Interviewer: The target is a DUF4275 family protein from an unclassified Exiguobacterium: MEQLIRQLTFKRVGVTLVESGGRLLRERWRNTFLDEGRQVRPFLWEQLLESDVKGTKADDAFNRAKTWKCYLFFESSTDIAILDFSQSKLVKRSDFVVWESEYADLYIVDEHMTWTYVVPHEQEYGPYFIKRIKGEPK

The starting nanobody, numbered sequentially along its chain: QVQLQESGGGLVQAGGSLRLSCAASGSTSGISVMGWYRQAPGKQRELVAVIDSGLILYADSVKGRFTISRDNAKNTVYLQMDSLRPEDTAVYYCNAAGSSYDGESYWGQGTQVTVSS

This is the structural model for those sequences.
């Protein structure tokens, strides 16, 4: 995770590491953004419902939505981080691309889980930006 | 540097309650998250509970019995432990983490909790 921290810190993103919280945060994310009754796919990002907000549009949407407190978790690692974008520069997908496979698929969510920004390790997919549907009970 | 001091451990009968406290001192302005971990003999350290202003996580084994809370003015985190069971017997460690490039994390020395049947 050291490479990712350096990349984010260069963009003036505050990063706070939290040991072993990833499974619990992932379950909250699944309950918020995945549709029940969908078939389980290998990766969480493959299970997301249709979104037209992808690629550079997803980066733009994320830059408008990011706040002083966001949560970061991974597909493969149980590590999590708390991210503070309040003083940050604009970010884009390349700021989240790392060589370490444990951290290559990542998920960012706001404090209240109203949106998520998703970066798959496979360059031909994503990033995705998805809002929770307005008025849906959670 | 940040120092963490746990208190409130001890011996209690099953079904009883304890309240752990952890006070942070030193250069505390950078601390954003605090939590409790525990380690039983011969086992790996495990998450018990973590708190920041928008995130509270509990291990499944303690959910509904333990409550984490924080007094930000005192830089103190609490763990209220109710309905204690013998399997809760462990050394409980306070953890505090701040935002930094080096991923600074601070640990207390631990407080023993022993639950007798």
């Amino acid at each position: 995770m050291e490479q990712l921290i350096r990349q984010l810190t260069f963009k003036r993103v505050g990063v706070t590491l939290v040991e072993s919280g990833g499974r619990l945060l992932r379950e909250r994310w699944r309950n918020t953004f995945l549709d029940e009754g969908r078939q389980v796919r290998p990766f969480l990002w493959e299970q997301l419902l249709e979104s037209d907000v992808k690629g550079t549009k997803a980066d733009d949407a994320f830059n408008r939505a990011k706040t002083w407190k966001c949560y970061l978790f991974f597909e493969s690692s149980t590590d999590i981080a708390i991210l503070d974008f309040s003083q940050s520069k604009l970010v884009k997908r390349s700021d989240f691309v790392v060589w370490e496979s444990e951290y290559a698929d990542l998920y960012i969510v706001d404090e209240h889980m109203t949106w998520t920004y998703v970066v798959p390790h496979e360059q031909e997919y994503g990033p995705y930006f998805i809002k929770r549907i307005k008025g849906e009970p959670k | 540097q940040v120092q963490l001091q746990e208190s409130g451990g001890g011996l209690v009968q099953a079904g009883g309650s304890l309240r752990l406290s952890c006070a942070a001192s030193g250069s505390t302005s950078g601390i954003s998250v605090m939590g409790w971990y525990r380690q039983a003999p011969g086992k790996q350290r495990e998450l018990v509970a973590v708190i920041d202003s928008g995130l509270i996580l509990y291990a499944d084994s303690v959910k509904g019995r333990f409550t984490i809370s924080r007094d930000n003015a005192k830089n103190t985190v609490y763990l209220q432990m109710d309905s204690l069971r013998p399997e809760d017997t462990a050394v409980y460690y306070c953890n505090a983490a701040g935002s930094s490039y080096d991923g600074e994390s601070y640990w207390g020395q631990g407080t023993q909790v022993t639950v007798s049947s």

Designer: Every structure and binding effect here is a computational prediction, not a measurement.

Interviewer: How would Asp52Thr change the binder's engagement with the target?

Designer: It weakens predicted engagement. Asp52, in CDR2, forms a salt bridge with the target's Lys69 and a hydrogen bond to its Tyr71. Uncharged threonine cannot keep that bridge, which may be why the variant has no reliable pose.

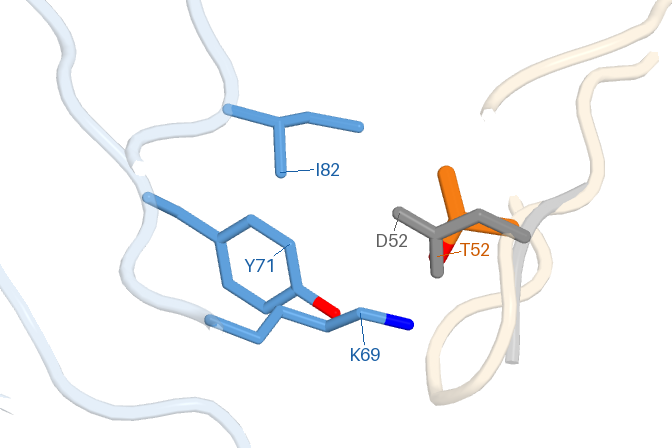
Asp52Thr overlaid on the earlier pose near target Lys69 and Tyr71, with the old side chain gray, the new one orange and target residues blue. Each close-up shows one of several predicted models, with close polar atoms joined by dashes; a bond that most other predictions lack is treated as absent in the text.

Interviewer: Rate Leu55Arg: helps, hurts, or neutral?

Designer: It hurts the prediction badly. CDR2's Leu55 rests against the target's Tyr71, whereas the arginine variant cannot be placed with confidence. A long, charged side chain probably suits that aromatic surface poorly.

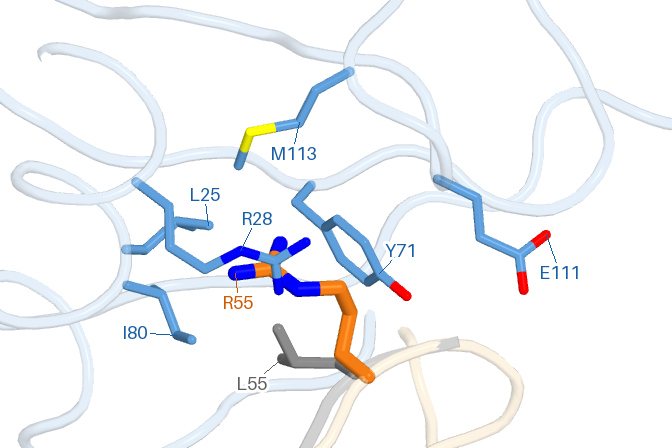
Leu55Arg overlaid on the earlier pose near target Arg28, Tyr71 and Ile80.

Interviewer: Any binding penalty from Ser53Tyr?

Designer: Yes, a predicted penalty. Ser53 in CDR2 hydrogen-bonds to the target's Lys69. With tyrosine the binding mode becomes uncertain, perhaps because the ring carries the hydroxyl too far out.

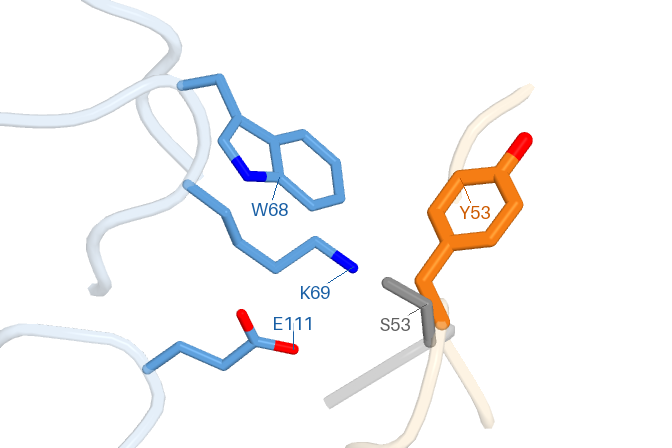
Ser53Tyr overlaid on the earlier pose near target Trp68, Lys69 and Glu111.

Interviewer: I need a binder at least as good as the running best. Does Ser32Asn clear that bar?

Designer: Yes, it is predicted to surpass it and becomes the running best. Ser32 in CDR1 only grazes the target's Thr16; asparagine settles against it and makes a hydrogen bond, probably thanks to its longer reach. The binder's Ser100 also gains a hydrogen bond to target Thr9.

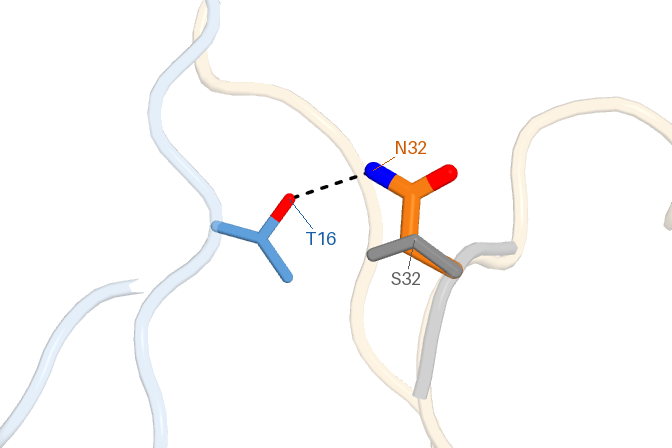
Ser32Asn beside target Thr16.

Interviewer: If Leu55Thr were adopted, would it be worth keeping?

Designer: No, predicted binding declines. Threonine still meets the target's Tyr71 and adds hydrogen bonds to its Lys69 and Glu111. But the binder's Ser53 loses its bond to Lys69, and its Asp60 loses a salt bridge with target Arg23. The gains apparently do not repay these losses and the smaller nonpolar surface.

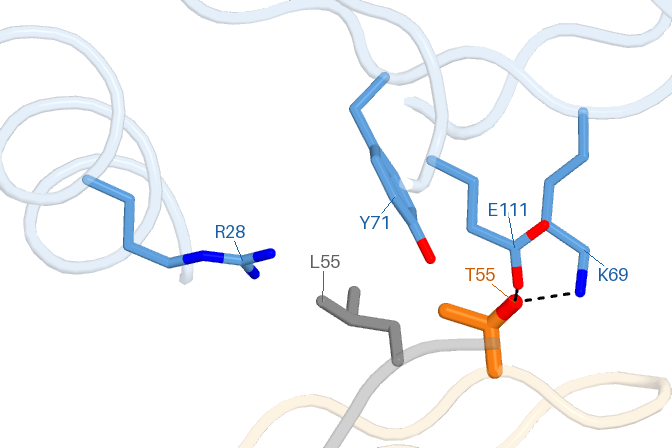
Leu55Thr among target Lys69, Tyr71 and Glu111.

Interviewer: What does Ser99Pro do to affinity?

Designer: It raises predicted affinity and joins Ser32Asn in the running best. Ser99, in CDR3, skims the target strand from Gly14 to Thr16. Proline nestles against Gly14, although the binder's Ser100 loses its bond to target Thr9. The ring may help by stiffening the loop.

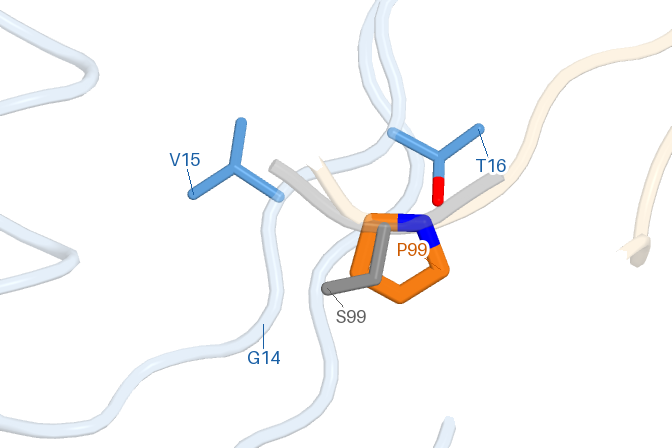
Ser99Pro beside target Gly14, Val15 and Thr16.

Interviewer: How would Ser100Met affect engagement?

Designer: Predicted engagement is about the same, so the running best stands. Ser100 in CDR3 has a backbone-to-backbone hydrogen bond with the target's Val15, which methionine merely brushes. The contacts don't explain why losing that bond costs so little.

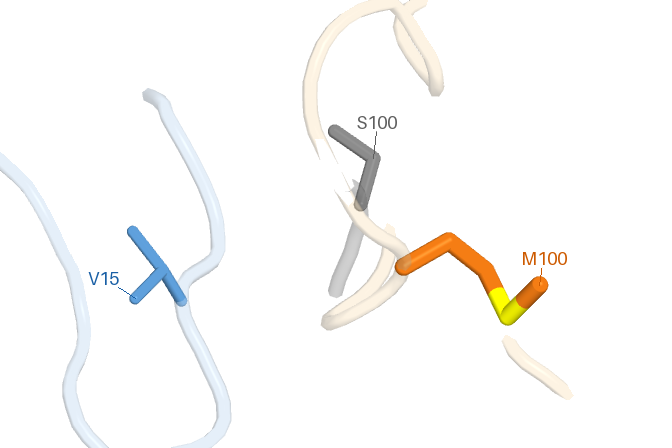
Ser100Met beside target Val15.

Interviewer: Does Leu55Ile help, hurt, or make no difference?

Designer: It hurts predicted binding. Isoleucine keeps leucine's contact with the target's Tyr71 and even adds a backbone hydrogen bond to it, so the contacts give no clear reason. Branching closer to the backbone may fit less well.

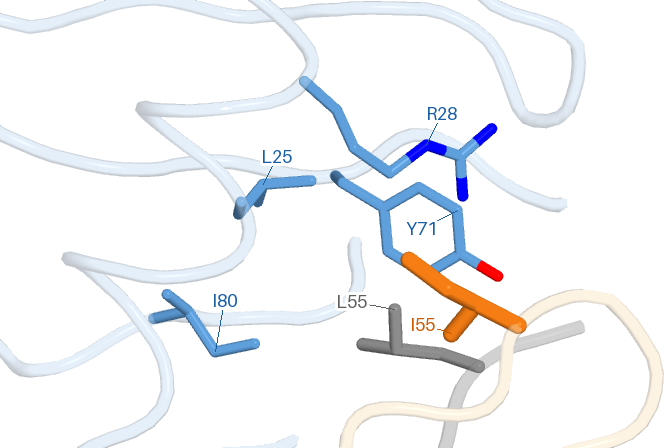
Leu55Ile near target Leu25, Tyr71 and Ile80.

Interviewer: Is there a binding penalty from Leu57Asn?

Designer: Yes, a large predicted one. Leu57 in CDR2 lies against the target's Gly21 and its helix residue Leu24. Asparagine is similar in size but polar, and the variant finds no dependable pose, suggesting that this patch needs a hydrophobic partner.

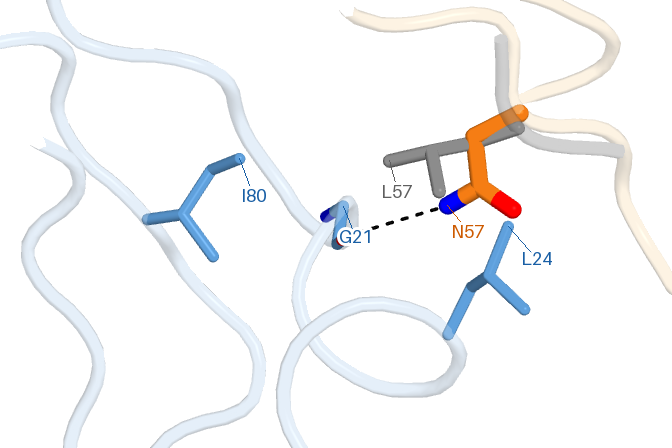
Leu57Asn near target Gly21, Leu24 and Ile80.

Interviewer: Does the Gly54Thr variant at least match the running best?

Designer: It surpasses it in the prediction, so the swap is carried forward. Gly54 in CDR2 has only glancing contact with the target's Lys69, Tyr71 and Glu111. Threonine leans on Glu111 and hydrogen-bonds to both it and Lys69, plausibly because a hydroxyl can both donate and accept. The binder's Asp52 also closes against Tyr71, while its Leu57 leaves target Gly21.

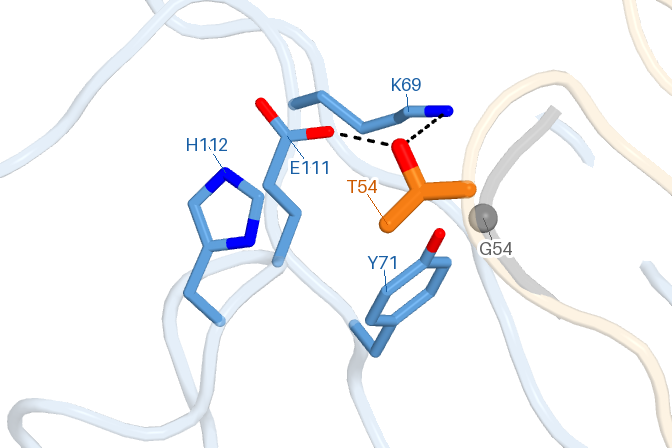
Gly54Thr among target Lys69, Tyr71 and Glu111.

Interviewer: Would Thr54Tyr be worth keeping?

Designer: No, predicted binding falls steeply. Tyrosine lies against the target's Glu111 and His112 but forfeits threonine's hydrogen bonds. CDR3 gains contacts with the target strand, yet the binder's Asp52 loses packing with target Tyr71 and Ile82, and its Trp107 with target Glu19. The bulky ring seems to shift the fit.

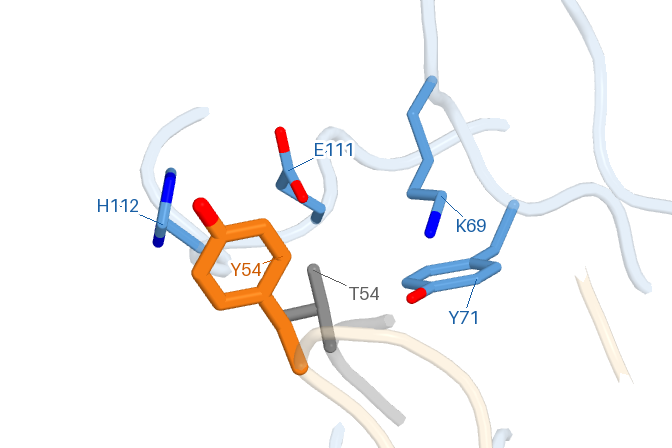
Thr54Tyr near target Lys69, Glu111 and His112.

Interviewer: What does Asp52Asn do to affinity?

Designer: It sharply reduces predicted affinity. Asp52 pairs with the target's Lys69, hydrogen-bonds to its Tyr71 and touches its Ile82. Asparagine has nearly the same shape without the charge, and no convincing pose emerges. Together with Asp52Thr, that points to the negative charge as important.

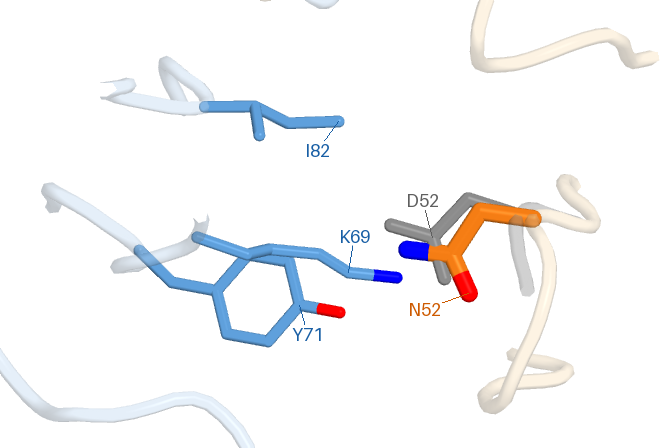
Asp52Asn overlaid on the earlier pose near target Lys69, Tyr71 and Ile82.

Interviewer: How would Thr54Ala change engagement?

Designer: It weakens modelled engagement. Alanine still touches the target's Glu111 but loses the hydrogen bonds to it and to Lys69. Compared with glycine, alanine and tyrosine, threonine's advantage seems to be a hydroxyl on a short side chain.

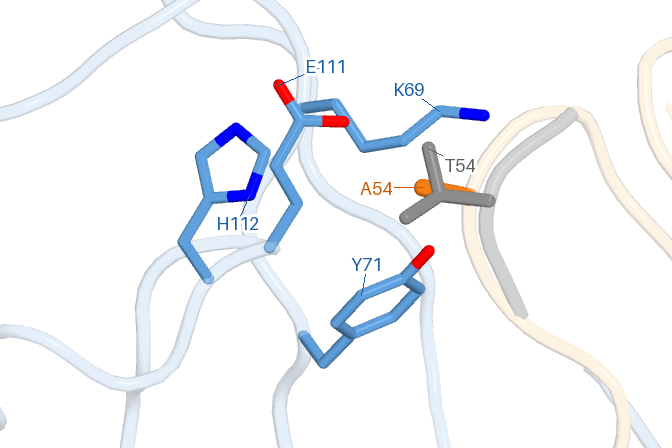
Thr54Ala near target Lys69 and Glu111.

Interviewer: Rate Leu55Phe: helps, hurts, or neutral?

Designer: It hurts predicted binding greatly. Like leucine, phenylalanine sits against the target's Tyr71, though the binder's Trp107 loses touch with target Glu19. That hardly explains so large a drop. Since arginine, threonine and isoleucine also fare worse, leucine's particular shape probably matters.

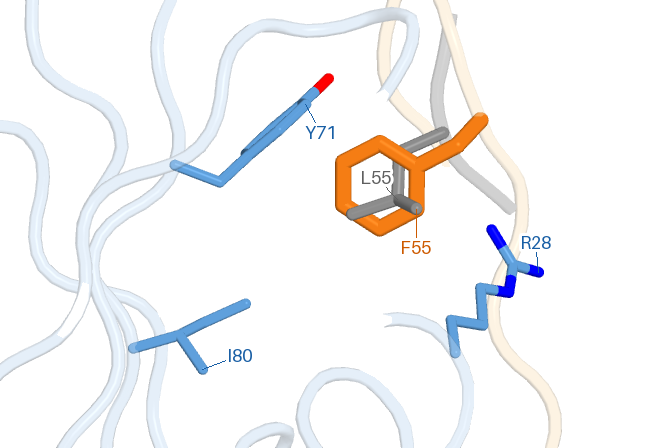
Leu55Phe near target Arg28, Tyr71 and Ile80.

Interviewer: Any penalty from Gly98Asp?

Designer: Yes, a heavy predicted penalty. Gly98 in CDR3 lightly touches the target's Val15 and Thr16, and aspartate leaves the pose in doubt. There may be no room for its charged side chain, or the loop may need glycine's flexibility.

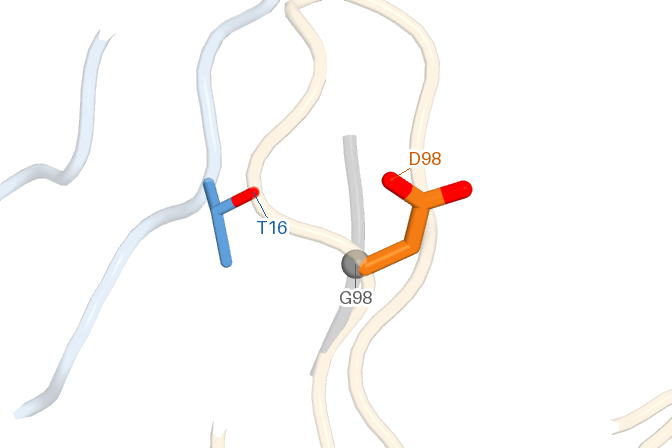
Gly98Asp overlaid on the earlier pose near target Thr16.

Interviewer: Which design comes out best overall?

Designer: Ser32Asn/Gly54Thr/Ser99Pro, with a confidently modelled interface and far better predicted binding than the start: QVQLQESGGGLVQAGGSLRLSCAASGSTSGINVMGWYRQAPGKQRELVAVIDSTLILYADSVKGRFTISRDNAKNTVYLQMDSLRPEDTAVYYCNAAGPSYDGESYWGQGTQVTVSS

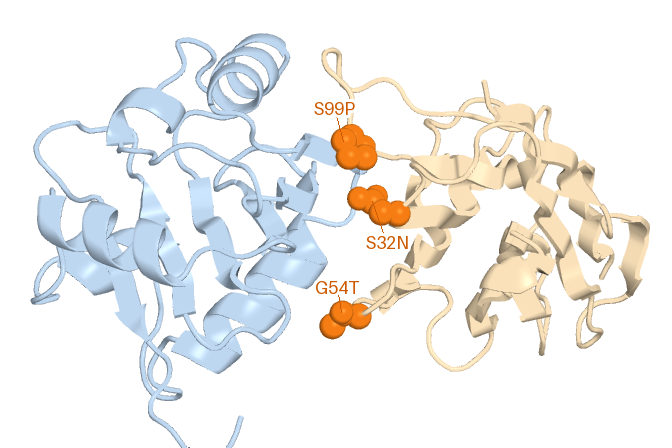
The final complex, with the target pale blue, the binder pale orange and the changed side chains as orange spheres.

Interviewer: What does this target want from a binder?

Designer: The predictions favor a precisely fitted CDR2: negatively charged Asp52 facing the target's Lys69 and Tyr71, small hydroxyl side chains at 53 and 54 for its Lys69 and Glu111, and leucines at 55 and 57 against its Tyr71 and Leu24.

Along the target's Gly14 to Thr16 strand, they favor Asn32 for hydrogen bonding, Gly98 left bare, and Pro99, although its contact with Gly14 is not evident in the final model. Position 100 tolerates serine or methionine.

Other contacts go untested: the binder's Val33 and Val50 meet target Val18, its Tyr101 meets target Thr9, and its framework residues Tyr37, Arg45 and Trp107 gather around target Glu19.

The predictions argue against neutralizing position 52, putting aromatic rings at 53 to 55, making 55 or 57 polar, or placing aspartate at 98. As position 55 shows, extra hydrogen bonds alone do not guarantee better predicted binding.